# Reading a nanobody interface on a DUF4440 protein

A lone tryptophan sits among the strand residues of this binding site, on a DUF4440 domain-containing protein from Actinomycetes. The binder is a nanobody, with three variable loops called CDR1, CDR2 and CDR3. Every complex here is modeled, and every binding outcome is predicted rather than measured.

Target: MKDAWDRGDATAYAECFSPDAVYVIFVGTTYIGRRDITECHEALFAKFAKGTTMFLTVLDMRFHGPDTATVLTSGDAAKRAPRPGRGKVQTYTFHRGTDGWTCVSFQNTKRNVLMERTSFLFDRRFRPILQRAI

Starting nanobody: DVQLVESGGGLVQAGGSLRLSCAASGFTFSDILQYWGRQAPGKGREWVSGIDPEGSNPAYASSVKGRFTISRDNAKNTLYLQMNNLKPEDTALYYCARFVFDGSAAHDYWGQGTQVTVSS

In silico complex, binder last:
Amino acid sequence: MKDAWDRGDATAYAECFSPDAVYVIFVGTTYIGRRDITECHEALFAKFAKGTTMFLTVLDMRFHGPDTATVLTSGDAAKRAPRPGRGKVQTYTFHRGTDGWTCVSFQNTKRNVLMERTSFLFDRRFRPILQRAI
Amino acid sequence: DVQLVESGGGLVQAGGSLRLSCAASGFTFSDILQYWGRQAPGKGREWVSGIDPEGSNPAYASSVKGRFTISRDNAKNTLYLQMNNLKPEDTALYYCARFVFDGSAAHDYWGQGTQVTVSS
Repeated sequence: MKDAWDRGDATAYAECFSPDAVYVIFVGTTYIGRRDITECHEALFAKFAKGTTMFLTVLDMRFHGPDTATVLTSGDAAKRAPRPGRGKVQTYTFHRGTDGWTCVSFQNTKRNVLMERTSFLFDRRFRPILQRAI
Repeated sequence: DVQLVESGGGLVQAGGSLRLSCAASGFTFSDILQYWGRQAPGKGREWVSGIDPEGSNPAYASSVKGRFTISRDNAKNTLYLQMNNLKPEDTALYYCARFVFDGSAAHDYWGQGTQVTVSS
């Protein structure tokens, strides 16, 4: 939850995830399970994320049947709102169990705008269909 | 702050039609998947139909596919369920619900529900 992040509560943050959730940060480090997620966020909140808030914009959300939803976001945890179109992109997979929705898979990817734009110059088909409006 | 108020339930004969409405207030619109659930007497809650925030990707439980149509009017913050060819087994309390995403967490919130009763 954003509130747990903003107050630096790693236990409450990790409770948003399933007991065996897969959590991948933008540098590629993979944490598995609620304990791993809790401990890494305790370290993060103690120093490097101190005073940050979570700024996210939802780009897409979908049901995949009664008990599965996916969420695509852009944004970052920062002290100030990031500029649009910069920062990171996240995917979340949520599963609804007996105790409600938990995130079972999370992936965070840092954008490389230069490489992206360069690839679009080599072939127009590298541009996502939704970006081909002109 | 978010409220969900269902309407349009009632008594109808088998083969008949009803249209349910759900008025929503409190606007983090892009963060909300909406869905209909139902609970028949003595049974657990059943997910019936859901729709994405844009209204482009409706989904249905197999028991209602082809008979029910979900839609949303985002200018009015209203969710609809058109129910056609109703059957006695569709008798239930129908809930409007939302899936709310706030960072890494998701929650369901349900309205009070509207009763649908289908007589044979």

Residues are numbered sequentially along each chain, without an antibody scheme. Mutations are always in the binder, and each mutant is compared with the baseline, the best design so far.

## Mutant 1

Between the baseline and a mutant carrying Y to W at position 35 and P to F at position 53, the predicted better binder is the baseline. In CDR1, Y35 rests on target F63 and hydrogen-bonds to R96, while P53 in CDR2 meets target M61. The mutant cannot be placed reliably, and either larger ring could be responsible.

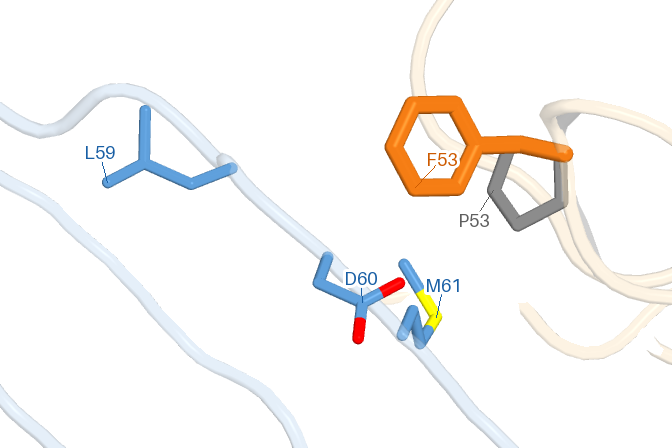
P to F at position 53 near target L59, D60 and M61, with the old side chain gray, the new orange and the target blue. In every panel, a dashed line is a polar contact in that particular model; some don't hold up in repeat predictions, and the text doesn't count them.

## Mutant 2

Incorporating I to V at position 32 is predicted to leave affinity about unchanged. Both CDR1 side chains only graze target M61. Binder F101 gains contact with target M1, but the baseline stays.

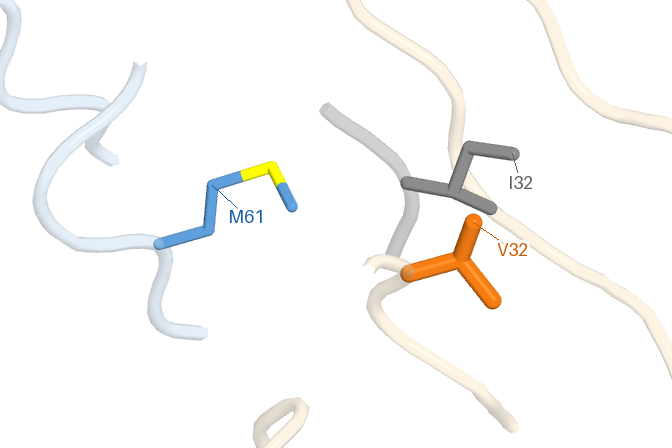
I to V at position 32, beside target M61.

## Mutant 3

With F to I at position 101, the target is expected to be engaged far worse. This CDR3 ring lies against target V71, T73, Y92 and F94, and no dependable pose emerges without it. Isoleucine is also hydrophobic, so the ring's reach and flatness probably matter.

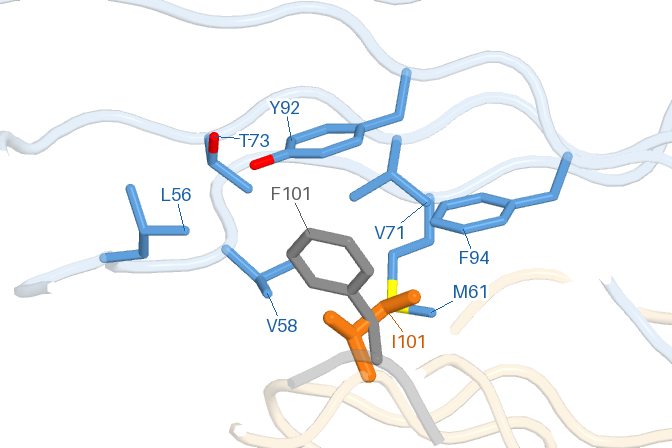
F to I at position 101, among target V71, T73, Y92 and F94.

## Mutant 4

Carrying F to Y at position 101, the nanobody is predicted to bind like the baseline, which stays. Tyrosine keeps target V71, Y92 and F94 but loses T73, supporting a preference for an aromatic ring. Elsewhere, binder S104 gains a hydrogen bond to the backbone of target D3, while binder E54 nears the similarly charged target D60.

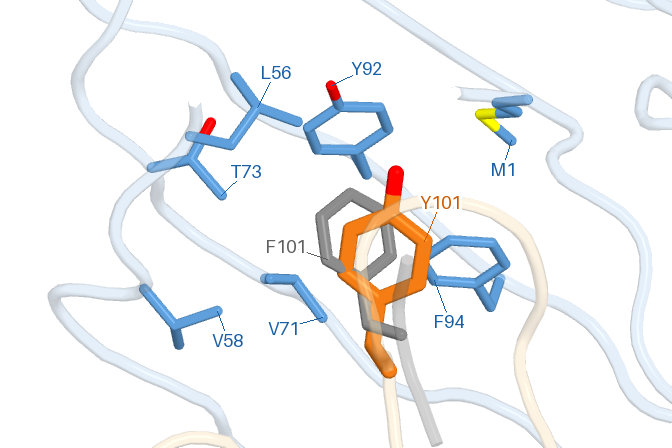
F to Y at position 101, among target V71, T73, Y92 and F94.

## Mutant 5

Against a mutant with A to L at position 105, the baseline is by far the better predicted binder. The CDR3 alanine tucks against C16 in a target helix. Leucine yields no trustworthy pose, perhaps because it is too long for that space.

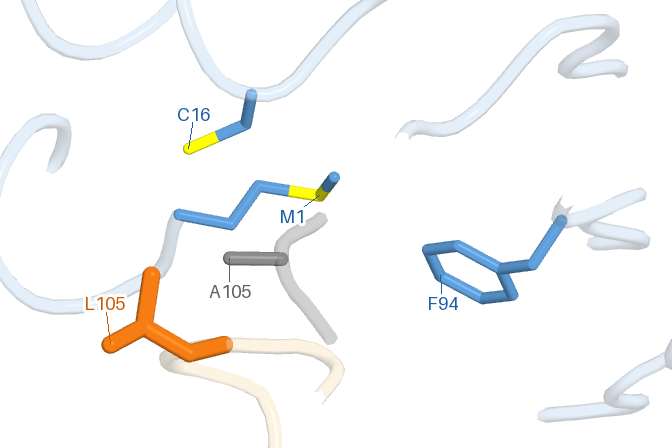
A to L at position 105, near target M1, C16 and F94.

## Mutant 6

Incorporating E to S at position 54 and S to P at position 104 is predicted to boost affinity. In CDR3, S104 hydrogen-bonds to the backbone of target M1, whereas proline nestles against M1, Y13, C16 and F17. Binder F101 also reaches target V58. Position 54 in CDR2 makes no steady contact either way, so burying proline is a plausible explanation, though neither mutation is tested alone. Both enter the baseline.

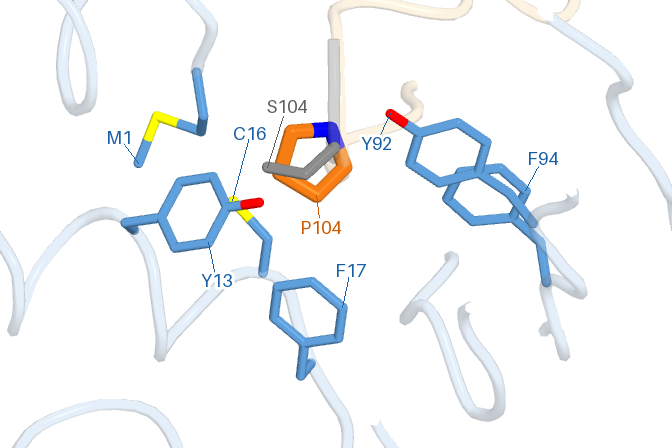
S to P at position 104, among target M1, Y13, C16 and F17.

## Mutant 7

With F to Y at position 99 and D to I at position 102, modeled engagement is far worse. In CDR3, F99 contacts target M61, F63, A69, V71, F94 and W101, and D102 shares a backbone hydrogen bond with target M1. The mutant has no reliable placement. Burying a hydroxyl may be costly, but the two effects cannot be separated.

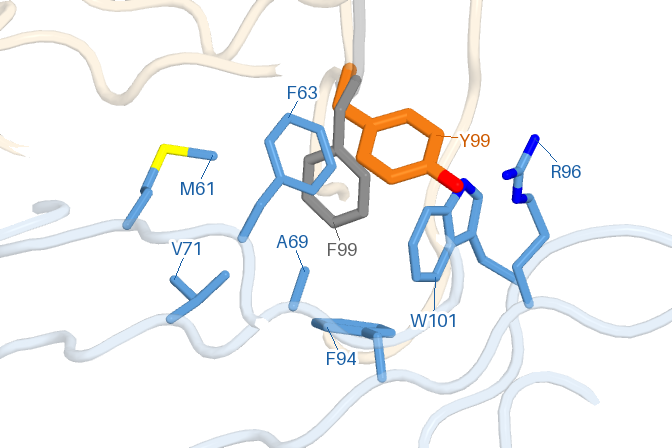
F to Y at position 99, overlaid on the baseline pose near target M61, F94 and W101.

## Mutant 8

Carrying F to N at position 99 and P to G at position 104, the nanobody is predicted to bind far worse. The rings facing target W101 and Y13, respectively, both disappear, and no convincing pose remains. Lost hydrophobic packing and a floppier loop could each contribute.

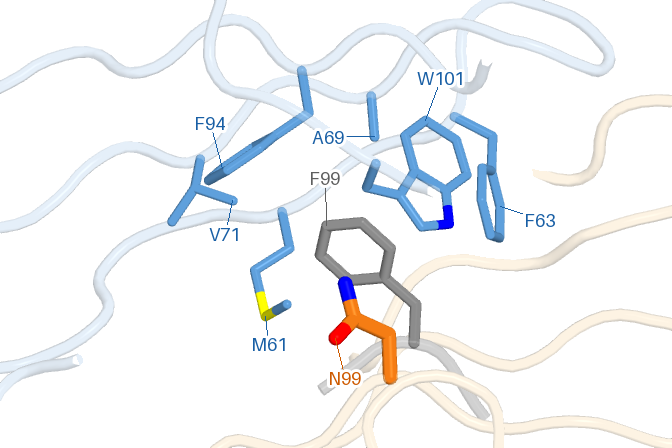
F to N at position 99, overlaid on the baseline pose near target M61, F94 and W101.

## Mutant 9

Between the baseline and the mutant with R replacing F at position 99, predictions favor the baseline by a wide margin. The mutant's pose is uncertain, but the nonpolar hollow around target A69 and V71 probably cannot compensate for burying a charge.

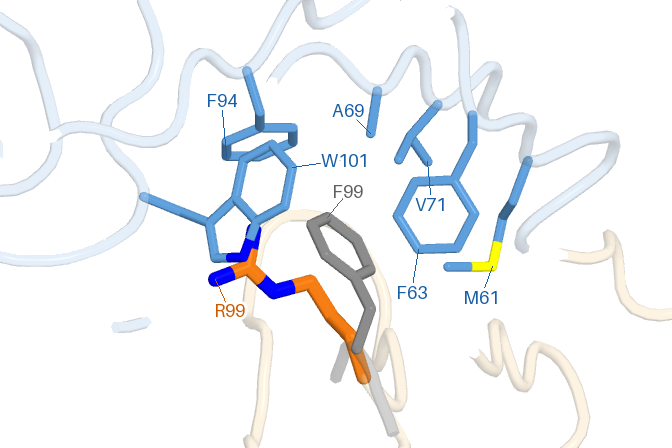
F to R at position 99, overlaid on the baseline pose near target A69, V71 and W101.

## Mutant 10

Incorporating A to V at position 105 is expected to raise affinity. Both residues touch target M1 and C16, so no new partner explains the gain. Valine, shorter than leucine, may fill the space without crowding it. It joins the baseline.

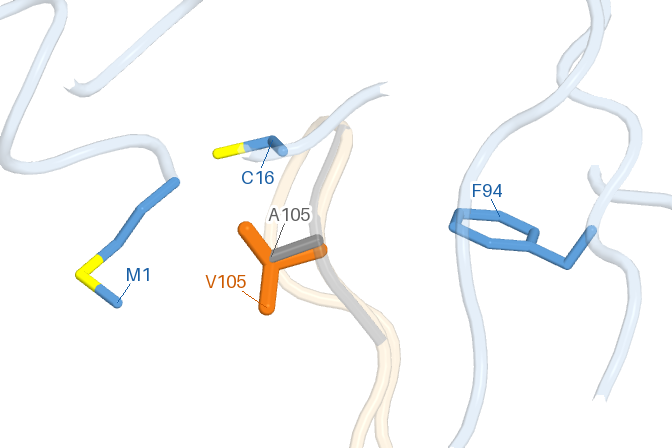
A to V at position 105, near target M1, C16 and F94.

## Mutant 11

With F to S at position 99, predicted engagement is worse. Packing against target M61, A69, V71, F94 and W101 gives way to glancing contact with F63, R96 and W101. Binder F101 trades target L56, V58 and T73 for M61 and W101, apparently sliding toward the vacancy.

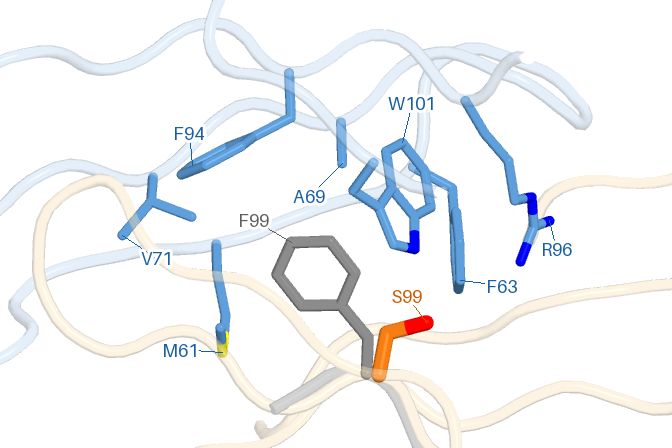
F to S at position 99, near target F63, R96 and W101.

## Mutant 12

Carrying G to P at position 103, the nanobody is expected to bind far worse. The CDR3 glycine skims target L56, Y92 and F94, and proline presses on the first two. However, binder Y35 loses its hydrogen bond to target R96, and binder N57 leaves target R62. Proline's restricted backbone may shift how the whole nanobody sits.

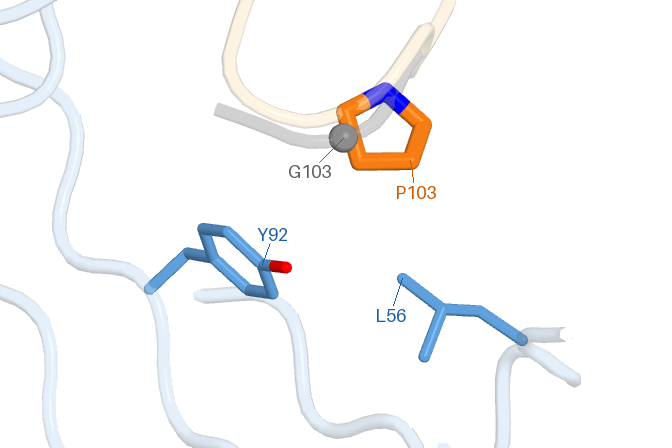
G to P at position 103, beside target L56 and Y92.

## Mutant 13

Compared with a mutant bearing N to Y at position 57 and P to Q at position 104, the baseline is the better predicted binder. In CDR2, Y57 still touches target R62 but lacks asparagine's hydrogen bond. Q104 exchanges proline's packing for hydrogen bonds to target M1 and D3, and binder F101 loses target V58 and T73. The new polar contacts seem insufficient compensation, though either mutation could cause the decline.

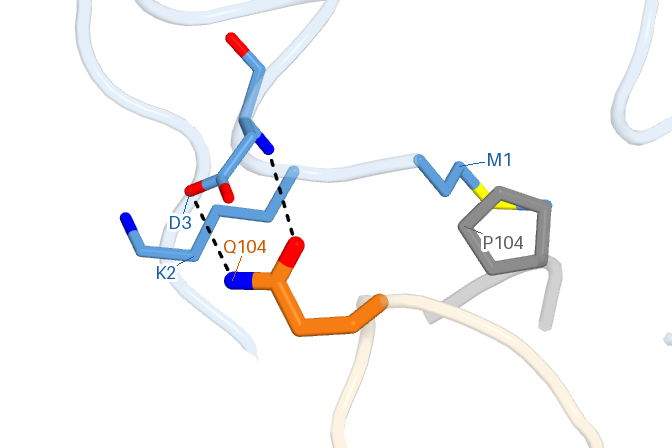
P to Q at position 104 near target M1, K2 and D3, with the baseline overlaid on the mutant's pose.

## Mutant 14

Incorporating D to W at position 31 and F to I at position 101 is predicted to reduce affinity sharply. D31 in CDR1 only brushes target M61, while F101 spans target L56, V58, V71, T73, Y92 and F94. The mutant cannot be positioned confidently. Mutant 3 suggests that isoleucine alone could account for this.

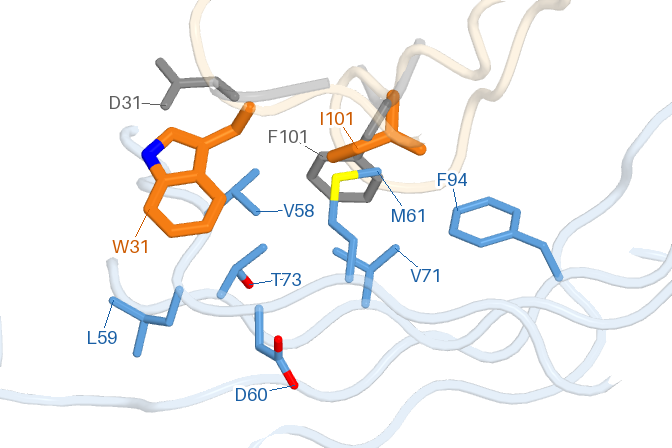
D to W at position 31 and F to I at position 101, near target M61, V71 and F94.

## Mutant 15

With V to P at position 105, the target is expected to be engaged far worse. Both residues meet target M1 and C16, so the contacts do not explain it. Proline removes a backbone hydrogen-bond donor and may strain the loop.

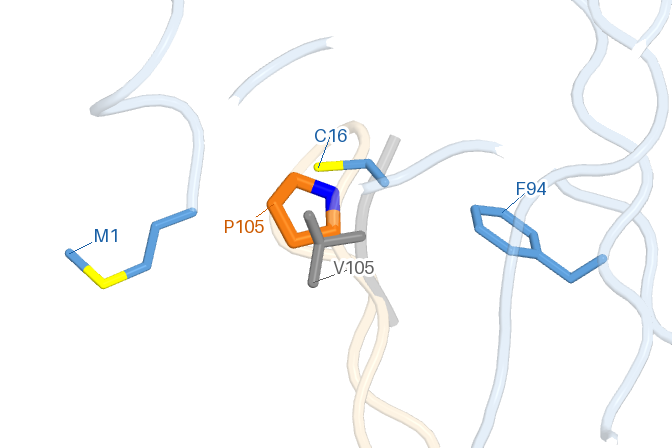
V to P at position 105, near target M1, C16 and F94.

## Mutant 16

Carrying D to S at position 52 and V to A at position 105, the nanobody is predicted to bind better. D52 in CDR2 lies near target D60, another negative charge, whereas neutral serine lightly touches target M61 and R62. Alanine keeps target M1 but loses C16, and binder D102 gains a hydrogen bond to that methionine's backbone. Since valine outranks alanine in mutant 10, relief of repulsion is a likely, though unisolated, cause. Both mutations carry forward.

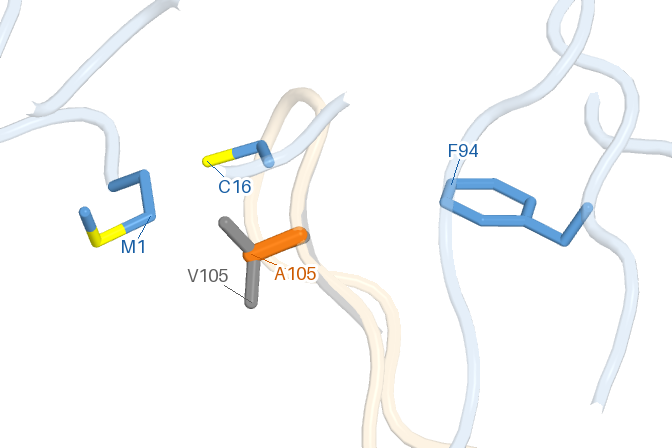
V to A at position 105, near target M1, C16 and F94.

## Mutant 17

Between the baseline and a mutant with D to S at position 31, neither is clearly the better predicted binder. Both residues make only marginal contact with target M61, and the baseline keeps D31.

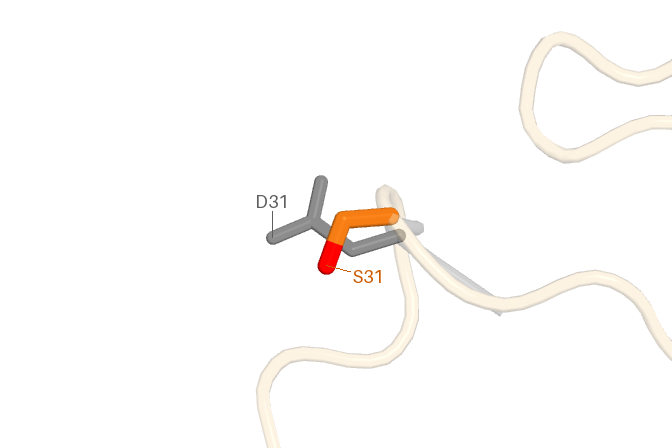
D to S at position 31, with no target residue close enough to draw.

## Mutant 18

Incorporating I to S at position 32 is predicted to boost affinity. Either residue merely grazes target M61, so direct contact explains little. Binder F99 gains contact with target F63, suggesting a subtle rearrangement of the loops. Serine is kept.

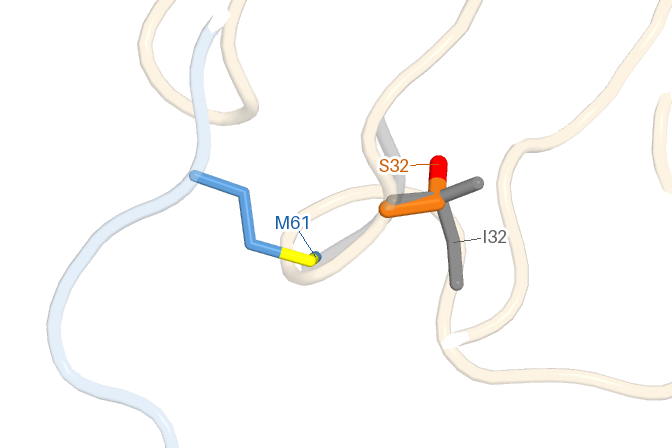
I to S at position 32, beside target M61.

## The resulting design

The best design overall is mutant 18: DVQLVESGGGLVQAGGSLRLSCAASGFTFSDSLQYWGRQAPGKGREWVSGISPSGSNPAYASSVKGRFTISRDNAKNTLYLQMNNLKPEDTALYYCARFVFDGPAAHDYWGQGTQVTVSS

It differs from the start by S32, S52, S54 and P104, and is predicted to bind far better, with a confidently modeled interface.

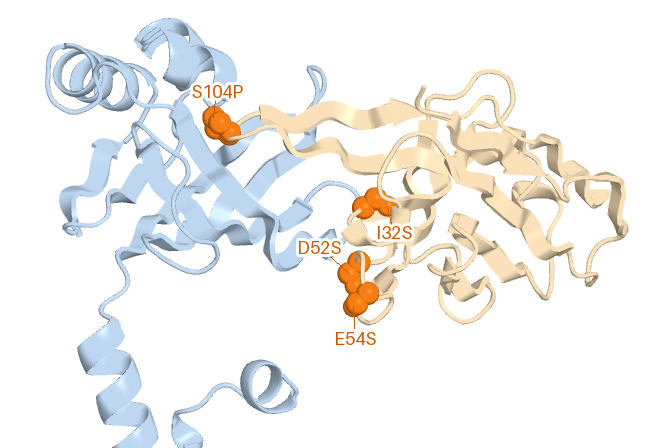
The final complex, with the target pale blue, the binder pale orange and side chains that differ from the start as orange spheres.

## What this target wants

The predictions favor a CDR3 that lays two aromatic rings on the target's hydrophobic strands: phenylalanine at 99, and phenylalanine or tyrosine at 101. The preferred loop continues with glycine at 103, proline at 104 against target Y13, C16 and F17, and a compact alanine or valine at 105.

Around this core, binder Y35 and N57 hydrogen-bond to target R96 and R62, respectively. Binder L33, W47 and A106 add packing, and D108 forms a salt bridge with target R96, although these four are never varied. The favored designs carry serine at 32, 52 and 54, the latter two keeping negative charge away from target D60.

The predictions argue against polar or charged residues at 99, isoleucine at 101, leucine at 105, and proline at 103 or 105.